# Interface edits in a nanobody designed against an ArsR family regulator

The target is an ArsR family transcriptional regulator from an unclassified Halogeometricum. The site spans an acidic helix near the N terminus, a short loop containing a proline, and a later helix with its flanking loops.

Target sequence: MSMATDIAIATDKDHADILADVVGHPAGAPTVEELDYMCPNFDAEEIRRHLSTLQRAGIVQISELESVSSPSGSPTQFVKLTNDARERLNAEGLFPQEAWQRQYTAVEKPPRIKELEALPRPQS

Starting nanobody (VHH) sequence: QVQLVESGGGLVQPRGSLRLSCAASGFTFSDYRMSWYRQAPGKEREMVSTIYPRGGGTNYSDSVKGRFTISRDNAKNTVYLHMNSLKPEDTAVYYCNALKGFPEPWGQGTQVTVSS

Structure prediction before any mutation:
């Protein structure tokens, strides 16, 4: 994926909204449920569709931890920037981590979302 | 070219009210999450409130919840912050911004000063 193509995909209006919350998450690796809360303009199906596009473009990766399961028994999925995307976006001044983390942490969160923030996260 | 122009600030007494406006241009305003931020001297810029596109709702920081109300008018490309029950701690320069991947540009901001 070329750098110009990565930038265009990352800055698309819907992708930028989701990526702001991926970058802003305290661990840099929100669950899909956390993203659904932070992006109430999308339902869960829309978020998963956008994540699929971002994953195919090499911008995000979706990981699971064997020890962390959802109430349905399925492994919990965590979303993070790929290392390559993080480096490329940083070089362009896109999605600065400190600014977006401040915005993310300022949003009032219900107990369920605070509980999710305590989950173990995949390493890089 | 993205432009954000904040207005409506001023000097106000404690427990007073102000209405801030942010006129936006250079992007499709109705598509984006819009936020108000503030920055007091010697402090970092902090998010105050957010309004989501397409009726997705609003969020507030703990410090302003119950006192401030964010709204938007997509026909006017304008986001508002209605500030009630103002306190000296609300003294800051207030900025608006869109979540579009680039934090720049910032507008000049609008000064709110709550006298003690």
């Amino acid at each position: 994926m070329s750098m110009a193509t990565d930038i265009a995909i990352a800055t698309d209006k819907d992708h930028a909204d989701i990526l702001a919350d991926v970058v802003g998450h305290p661990a840099g690796a929100p669950t899909v449920e956390e993203l659904d809360y932070m992006c109430p303009n999308f339902d869960a199906e829309e978020i998963r569709r956008h994540l699929s596009t971002l994953q195919r473009a090499g911008i995000v990766q979706i990981s699971e931890l064997e020890s962390v399961s959802s109430p349905s028994g399925s492994p919990t999925q965590f979303v993070k920037l790929t290392n390559d995307a993080r480096e490329r976006l940083n070089a362009e001044g896109l999605f600065p981590q400190e600014a977006w983390q401040r915005q993310y942490t300022a949003v009032e969160k219900p107990p369920r979302i605070k509980e999710l923030e305590a989950l173990p996260r995949p390493q890089s | 070219q993205v432009q954000l122009v904040e207005s409506g600030g001023g000097l106000v007494q404690p427990r007073g009210s102000l209405r801030l406006s942010c006129a936006a241009s250079g992007f499709t305003f109705s598509d984006y999450r819009m936020s108000w931020y503030r920055q007091a001297p010697g402090k970092e810029r902090e998010m105050v409130s957010t309004i989501y596109p397409r009726g997705g709702g609003t969020n507030y920081s703990d410090s302003v919840k119950g006192r401030f109300t964010i709204s938007r008018d997509n026909a006017k490309n304008t986001v508002y912050l209605h500030m009630n029950s103002l306190k000296p701690e609300d003294t800051a320069v207030y900025y608006c911004n869109a979540l579009k991947g680039f934090p720049e540009p910032w507008g000049q901001g609008t000064q709110v000063t709550v006298s003690s």

Numbering is sequential along each chain, not an antibody scheme. All structures and outcomes are computed, with nothing measured in a laboratory. Each trial edits the best design so far, called the parent, and its edits are dropped unless stated otherwise.

## Across the binding loops

Trial 1 changes S to M at position 35 in CDR1 and P to S at position 103 in CDR3. The serine hydrogen bonds to target Q103, and the proline rests on target P96 and W100. The variant is predicted to be a far weaker binder than the parent. No reliable pose emerges, and the two effects cannot be separated.

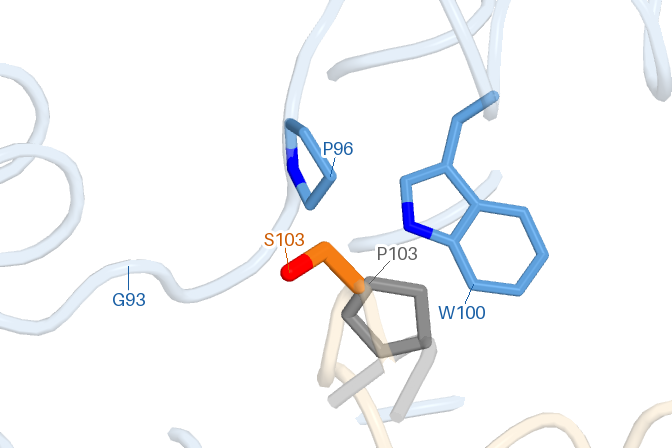
P to S at position 103, with the old side chain gray, the new one orange, and target G93, P96 and W100 blue. Only one of the repeated predictions is pictured each time, with dashes for its possible hydrogen bonds; some don't hold up in repeat predictions, and the text doesn't count them.

Trial 2 changes G to R at position 55, a CDR2 position with no lasting target contact. Should the binder carry this edit, its affinity is expected to rise. The arginine hydrogen bonds to the target N41 backbone and forms a salt bridge with target E46. The gain may reflect these contacts or simply the replacement of a flexible glycine. The edit is kept.

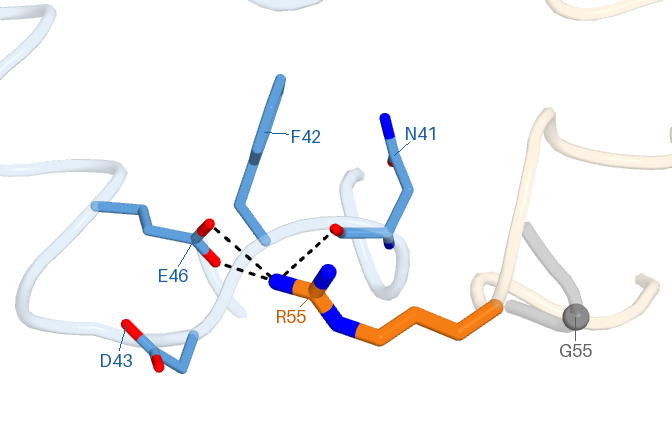
G to R at position 55, with target N41, F42, D43 and E46.

Trial 3 changes Y to F at position 52 in CDR2. The tyrosine lies against target M38, P40 and N41 and hydrogen bonds to the M38 backbone. Calculations indicate that the edit is roughly neutral toward complex formation. Phenylalanine covers target C39, P40 and N41, suggesting that the ring matters more than its hydroxyl.

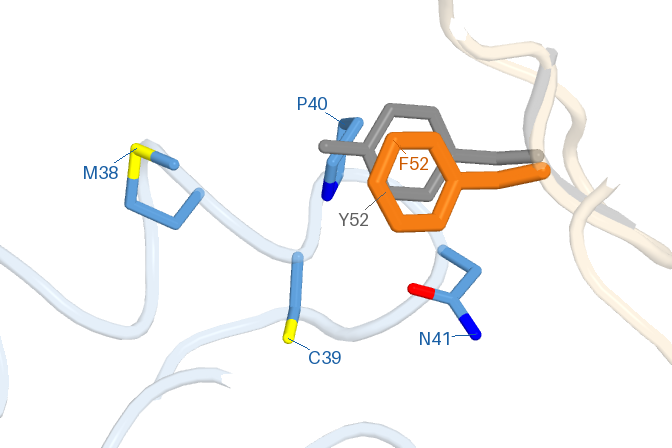
Y to F at position 52, with target M38, C39, P40 and N41.

Trial 4 changes D to E at position 31 in CDR1 and G to L at position 101 in CDR3. The aspartate touches target K13, and the glycine shares a backbone hydrogen bond with target F95. Set against the parent, the pair is predicted to outperform it. The pose shifts: binder E31 makes a backbone hydrogen bond to K13, and binder N59 bonds to target Y37 and the E108 backbone. Leucine only grazes target W100, so any benefit from it may be indirect. Both edits are kept.

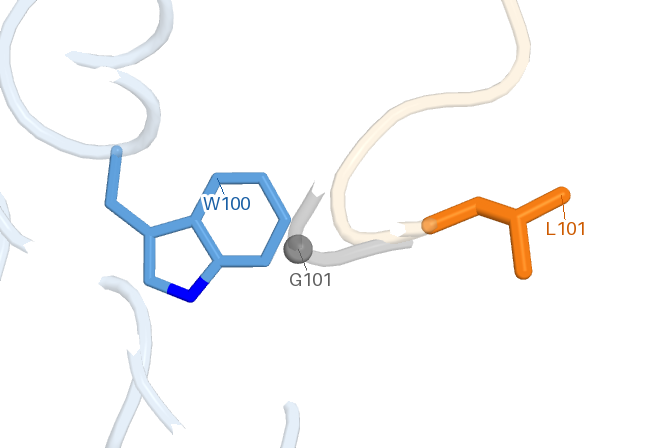
G to L at position 101 near target W100, with the old binder overlaid on the new pose.

## CDR2 and the target loops

Trial 5 changes Y to P at position 52 and N to T at position 59, both in CDR2. The tyrosine rests on target P40, and the asparagine bonds to target Y37 and the E108 backbone. The binder carrying both falls far short of the parent in predicted binding. Proline makes no lasting contact, and threonine merely touches E108. Loss of the ring is a plausible cause, though neither edit is isolated.

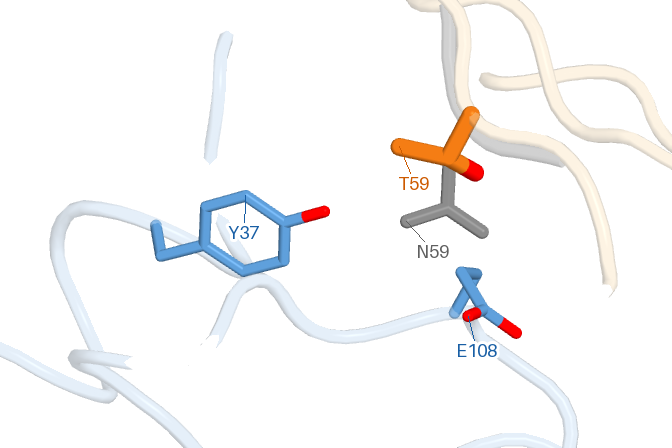
N to T at position 59 near target Y37 and E108, with the old binder overlaid on the new pose.

Trial 6 changes G to L at position 56 in CDR2 and F to L at position 102 in CDR3. The glycine grazes target P40 and N41, while the phenylalanine sits against target P96, A99 and W100. This variant is modelled as a much weaker binder than the parent. Binder L102 keeps the same partners, but L56 finds none, and binder R54 loses its salt bridge to target D14. Either edit could be responsible.

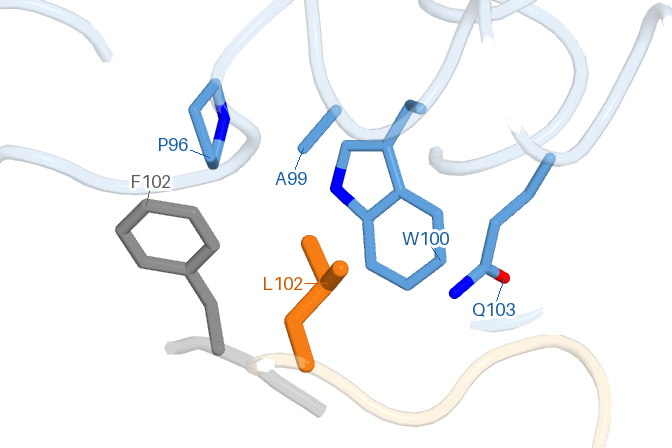
F to L at position 102, with target P96, A99, W100 and Q103.

Trial 7 changes N to L at position 59, replacing the amide that bonds to target Y37 and E108. With this edit, affinity is expected to fall sharply. Leucine settles on target V107, while binder F102 loses touch with target A99 and W100. Beyond removing hydrogen bonds, the bulkier nonpolar side chain may disturb the seating of CDR3.

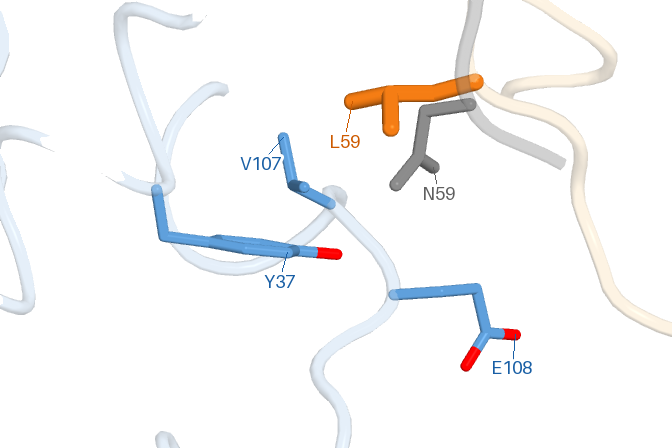
N to L at position 59, with target Y37, V107 and E108.

Trial 8 changes G to S at position 56, where glycine only brushes target P40 and N41. Calculations indicate that the edit strongly disfavors complex formation. Serine makes no lasting contact, and the contacts do not explain the loss. The turn may need a backbone shape that glycine adopts most easily.

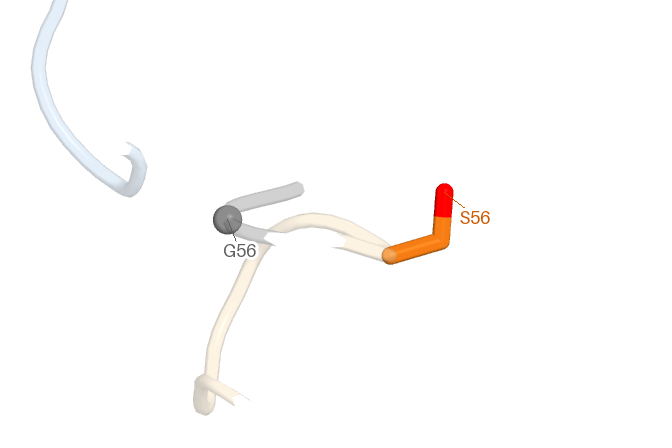
G to S at position 56, with the old binder overlaid on the new pose and no target residue near enough to draw.

## CDR3 and the target helices

Trial 9 changes K to V at position 100. This CDR3 lysine touches target A20 and W100, forms a salt bridge with target D21, and makes a backbone hydrogen bond to target Q103. Compared with the parent, the variant is predicted to perform far worse. Valine touches only target A16, and the pose shifts. A short nonpolar side chain probably lacks the reach and charge that suit the acidic helix.

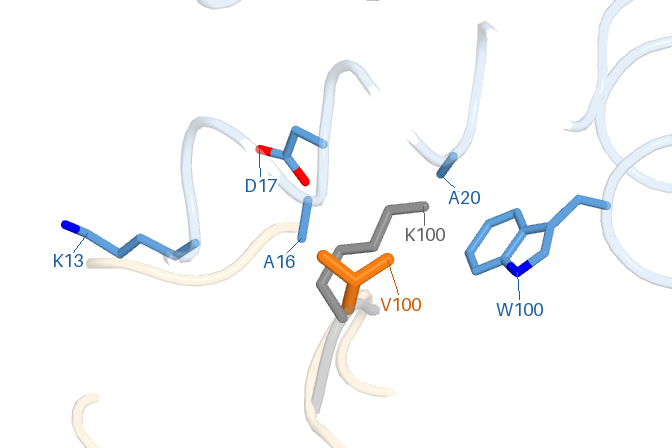
K to V at position 100 near target A16, D17, A20 and W100, with the old binder overlaid on the new pose.

Trial 10 changes L to N at position 99 and L to E at position 101. The first leucine rests on target Q103, and the second grazes target W100. The resulting binder greatly underperforms the parent in modelled binding. In a shifted pose, asparagine meets W100, while glutamate lies against target T11, L94 and F95. Binder N59 loses its hydrogen bonds, and the new contacts apparently do not compensate for the rearrangement.

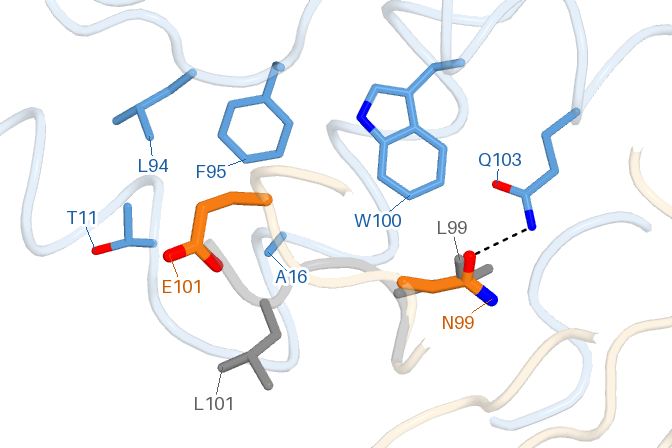
L to N at position 99 and L to E at position 101 near target T11, L94, F95, W100 and Q103, with the old binder overlaid on the new pose.

Trial 11 changes L to G at position 101, restoring the starting residue where leucine brushes target W100. The variant is predicted to be a weaker binder than the parent. The pose shifts and several starting contacts return, including the backbone bond to target F95. Since binder E31 remains, this isolates a contribution from leucine, which probably acts by favoring the parent's pose.

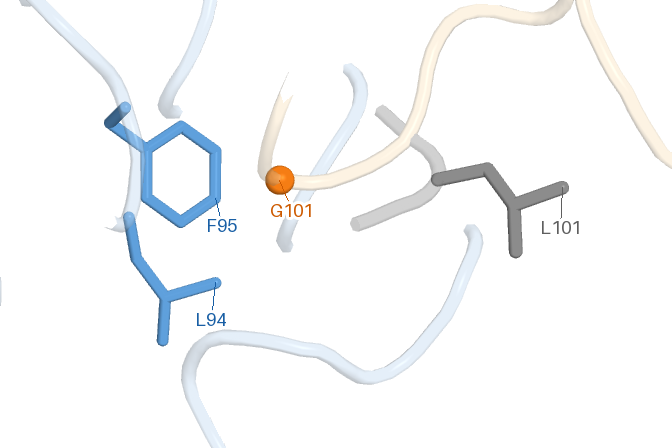
L to G at position 101 near target L94 and F95, with the old binder overlaid on the new pose.

## The CDR1 and CDR2 face

Trial 12 changes Y to R at position 52, replacing the ring on target P40. Should the binder carry this edit, its predicted affinity drops steeply. The binder has no dependable placement on the target. A flexible, charged side chain seems a poor substitute for an aromatic face against proline.

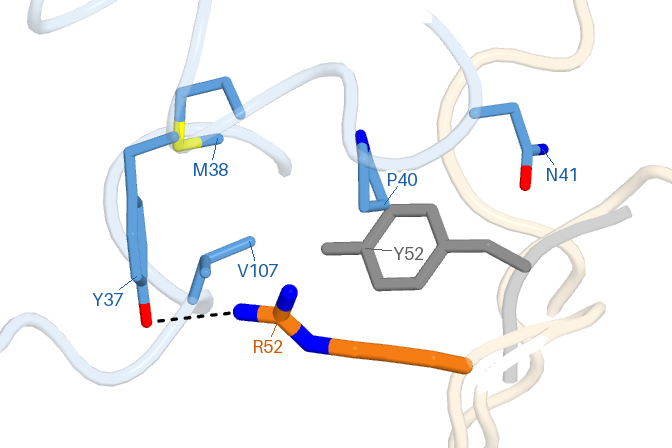
Y to R at position 52, with target Y37, M38, P40, N41 and V107.

Trial 13 changes R to T at position 33 in CDR1, where arginine forms a salt bridge with target D21. Calculations indicate that the edit favors complex formation. Threonine has no lasting contact, but binder K100 gains a hydrogen bond to the target D17 backbone. Removing a competing positive charge near D21 may let that lysine settle better. The edit is kept.

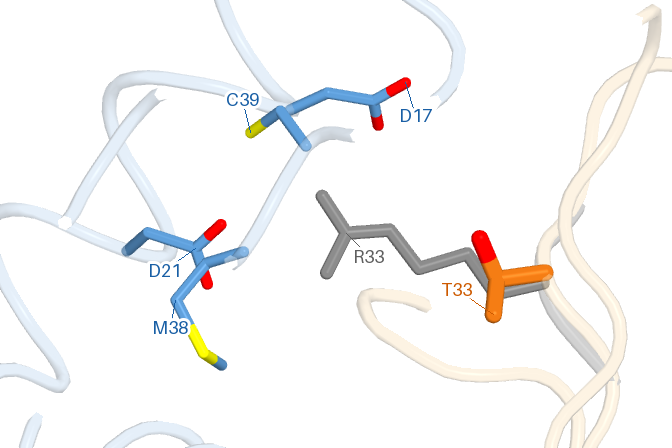
R to T at position 33, with target D17, D21, M38 and C39.

Trial 14 changes Y to W at position 32 in CDR1 and N to L at position 59. The tyrosine touches target K13, and the asparagine bonds to target Y37 and E108. Set against the parent, the pair is predicted to underperform it. Tryptophan stays on K13, while leucine meets target M38, P40 and V107 in a shifted pose. Trial 7 makes the leucine the likelier cause.

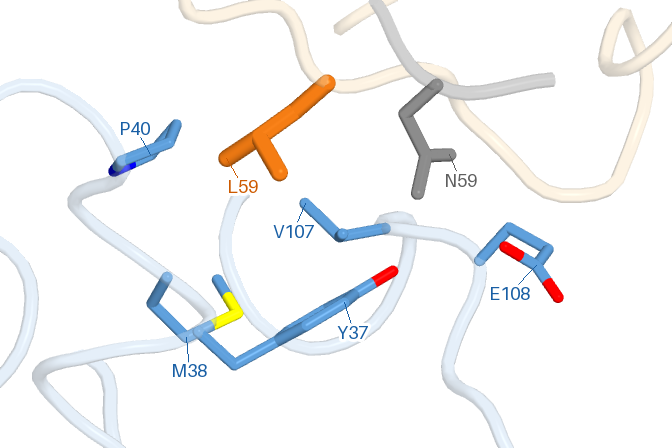
N to L at position 59, with target Y37, M38, P40, V107 and E108.

Trial 15 changes R to K at position 54 and R to N at position 55. The first arginine forms a salt bridge with target D14, and the second with target D43 and E46. The binder carrying both roughly matches the parent in computed binding. Lysine preserves the D14 bridge, while asparagine makes no lasting contact. The bridges from position 55 thus appear dispensable, so trial 2 may owe more to replacing glycine than to adding charge.

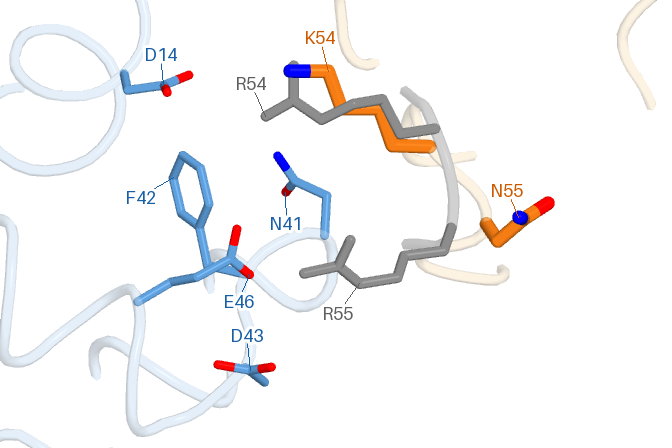
R to K at position 54 and R to N at position 55, with target D14, N41, D43 and E46.

Trial 16 changes Y to K at position 52 and N to R at position 59, replacing the ring on target P40 and the amide bonded to target Y37 and E108. The variant is predicted to bind far more weakly than the parent. No reliable pose is found. The result fits a need for a ring at position 52, though the arginine may also contribute.

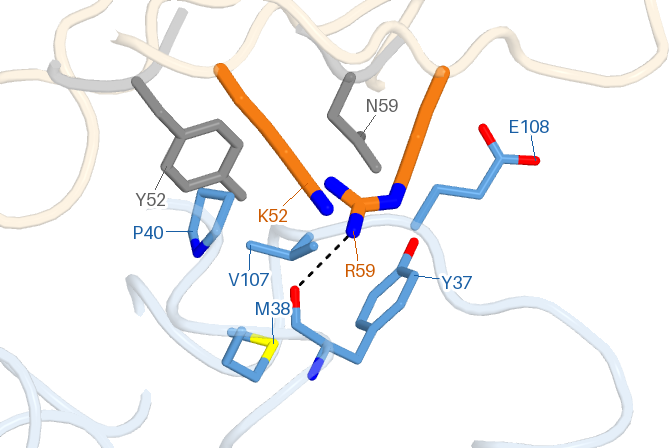
Y to K at position 52 and N to R at position 59, with target Y37, M38, P40, V107 and E108.

## Contacts with target Q103, K13 and E108

Trial 17 changes L to I at position 99, where leucine lies against target Q103. With this edit, affinity is expected to fall substantially. Isoleucine meets target W100 instead, the pose shifts, and binder E31 loses its bond to target K13. Branching closer to the backbone may alter how CDR3 sits, even with size and hydrophobicity conserved.

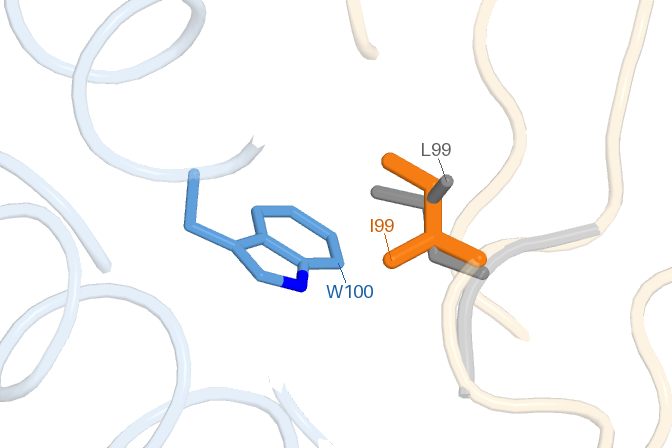
L to I at position 99 near target W100, with the old binder overlaid on the new pose.

Trial 18 changes Y to F at position 32 and N to G at position 59. The tyrosine rests on target K13, and the asparagine bonds to target Y37 and E108. Calculations indicate that the pair is about neutral toward complex formation. Phenylalanine keeps the K13 contact, while glycine has no steady partner. Unless phenylalanine offsets a loss, the asparagine's hydrogen bonds appear inessential.

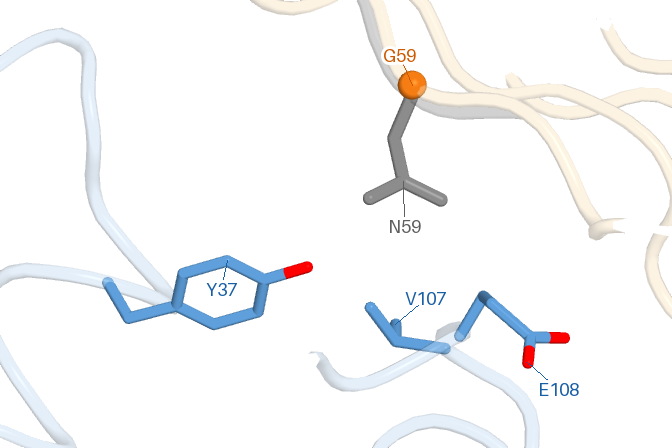
N to G at position 59, with target Y37, V107 and E108.

Trial 19 changes E to F at position 31 and N to G at position 59. The glutamate makes a backbone hydrogen bond to target K13, and the asparagine bonds to target Y37 and E108. Compared with the parent, this pair is predicted to perform far worse. Phenylalanine touches K13 without the hydrogen bond, and glycine again lacks a partner. Because trial 18 tolerates that glycine, position 31 is the likelier source of the loss.

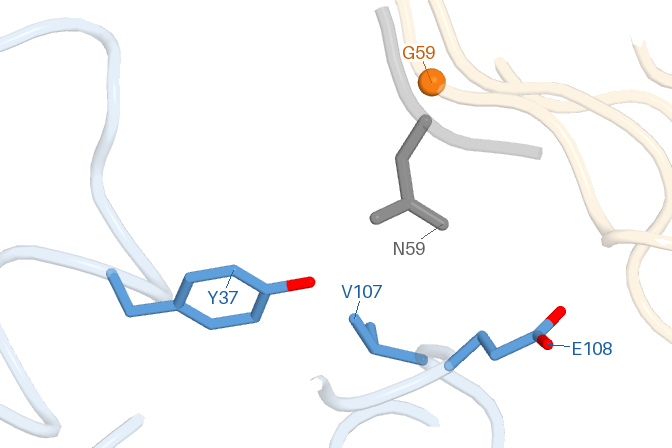
N to G at position 59, beside target Y37, V107 and E108.

## The whole interface

The best design comes from trial 13 and is predicted to bind far better than the start, with a confidently modelled interface. It carries D to E at position 31, R to T at position 33, G to R at position 55 and G to L at position 101.

Final sequence: QVQLVESGGGLVQPRGSLRLSCAASGFTFSEYTMSWYRQAPGKEREMVSTIYPRRGGTNYSDSVKGRFTISRDNAKNTVYLHMNSLKPEDTAVYYCNALKLFPEPWGQGTQVTVSS

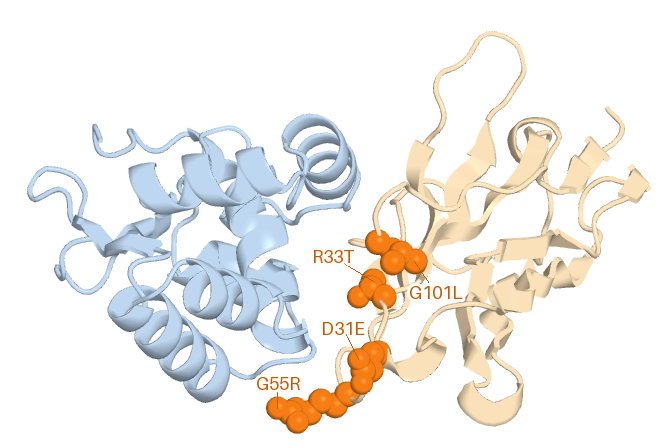
The final complex, with the target pale blue, the binder pale orange, and side chains that differ from the start as orange spheres.

In CDR3, the predictions favor a long, positive side chain at position 100 facing target D21, leucine at 99 against target Q103, and leucine at 101, apparently to set the pose. Binder F102 covers target P96, A99 and W100, although its role is never tested alone. In CDR2, they favor an aromatic ring at 52 over target P40 and glycine at 56. Arginine or lysine at 54 pairs with target D14, and position 55 does better with arginine than glycine, though its charge seems optional. In CDR1, they favor threonine over arginine at 33, and accept glutamate at 31 and tyrosine or phenylalanine at 32 beside target K13.

The predictions argue against a charged residue at binder position 52, a side chain at 56, leucine at 59, isoleucine at 99, valine at 100 and probably phenylalanine at 31. Although the site is acidic, they favor well-placed positive charge over simply more of it.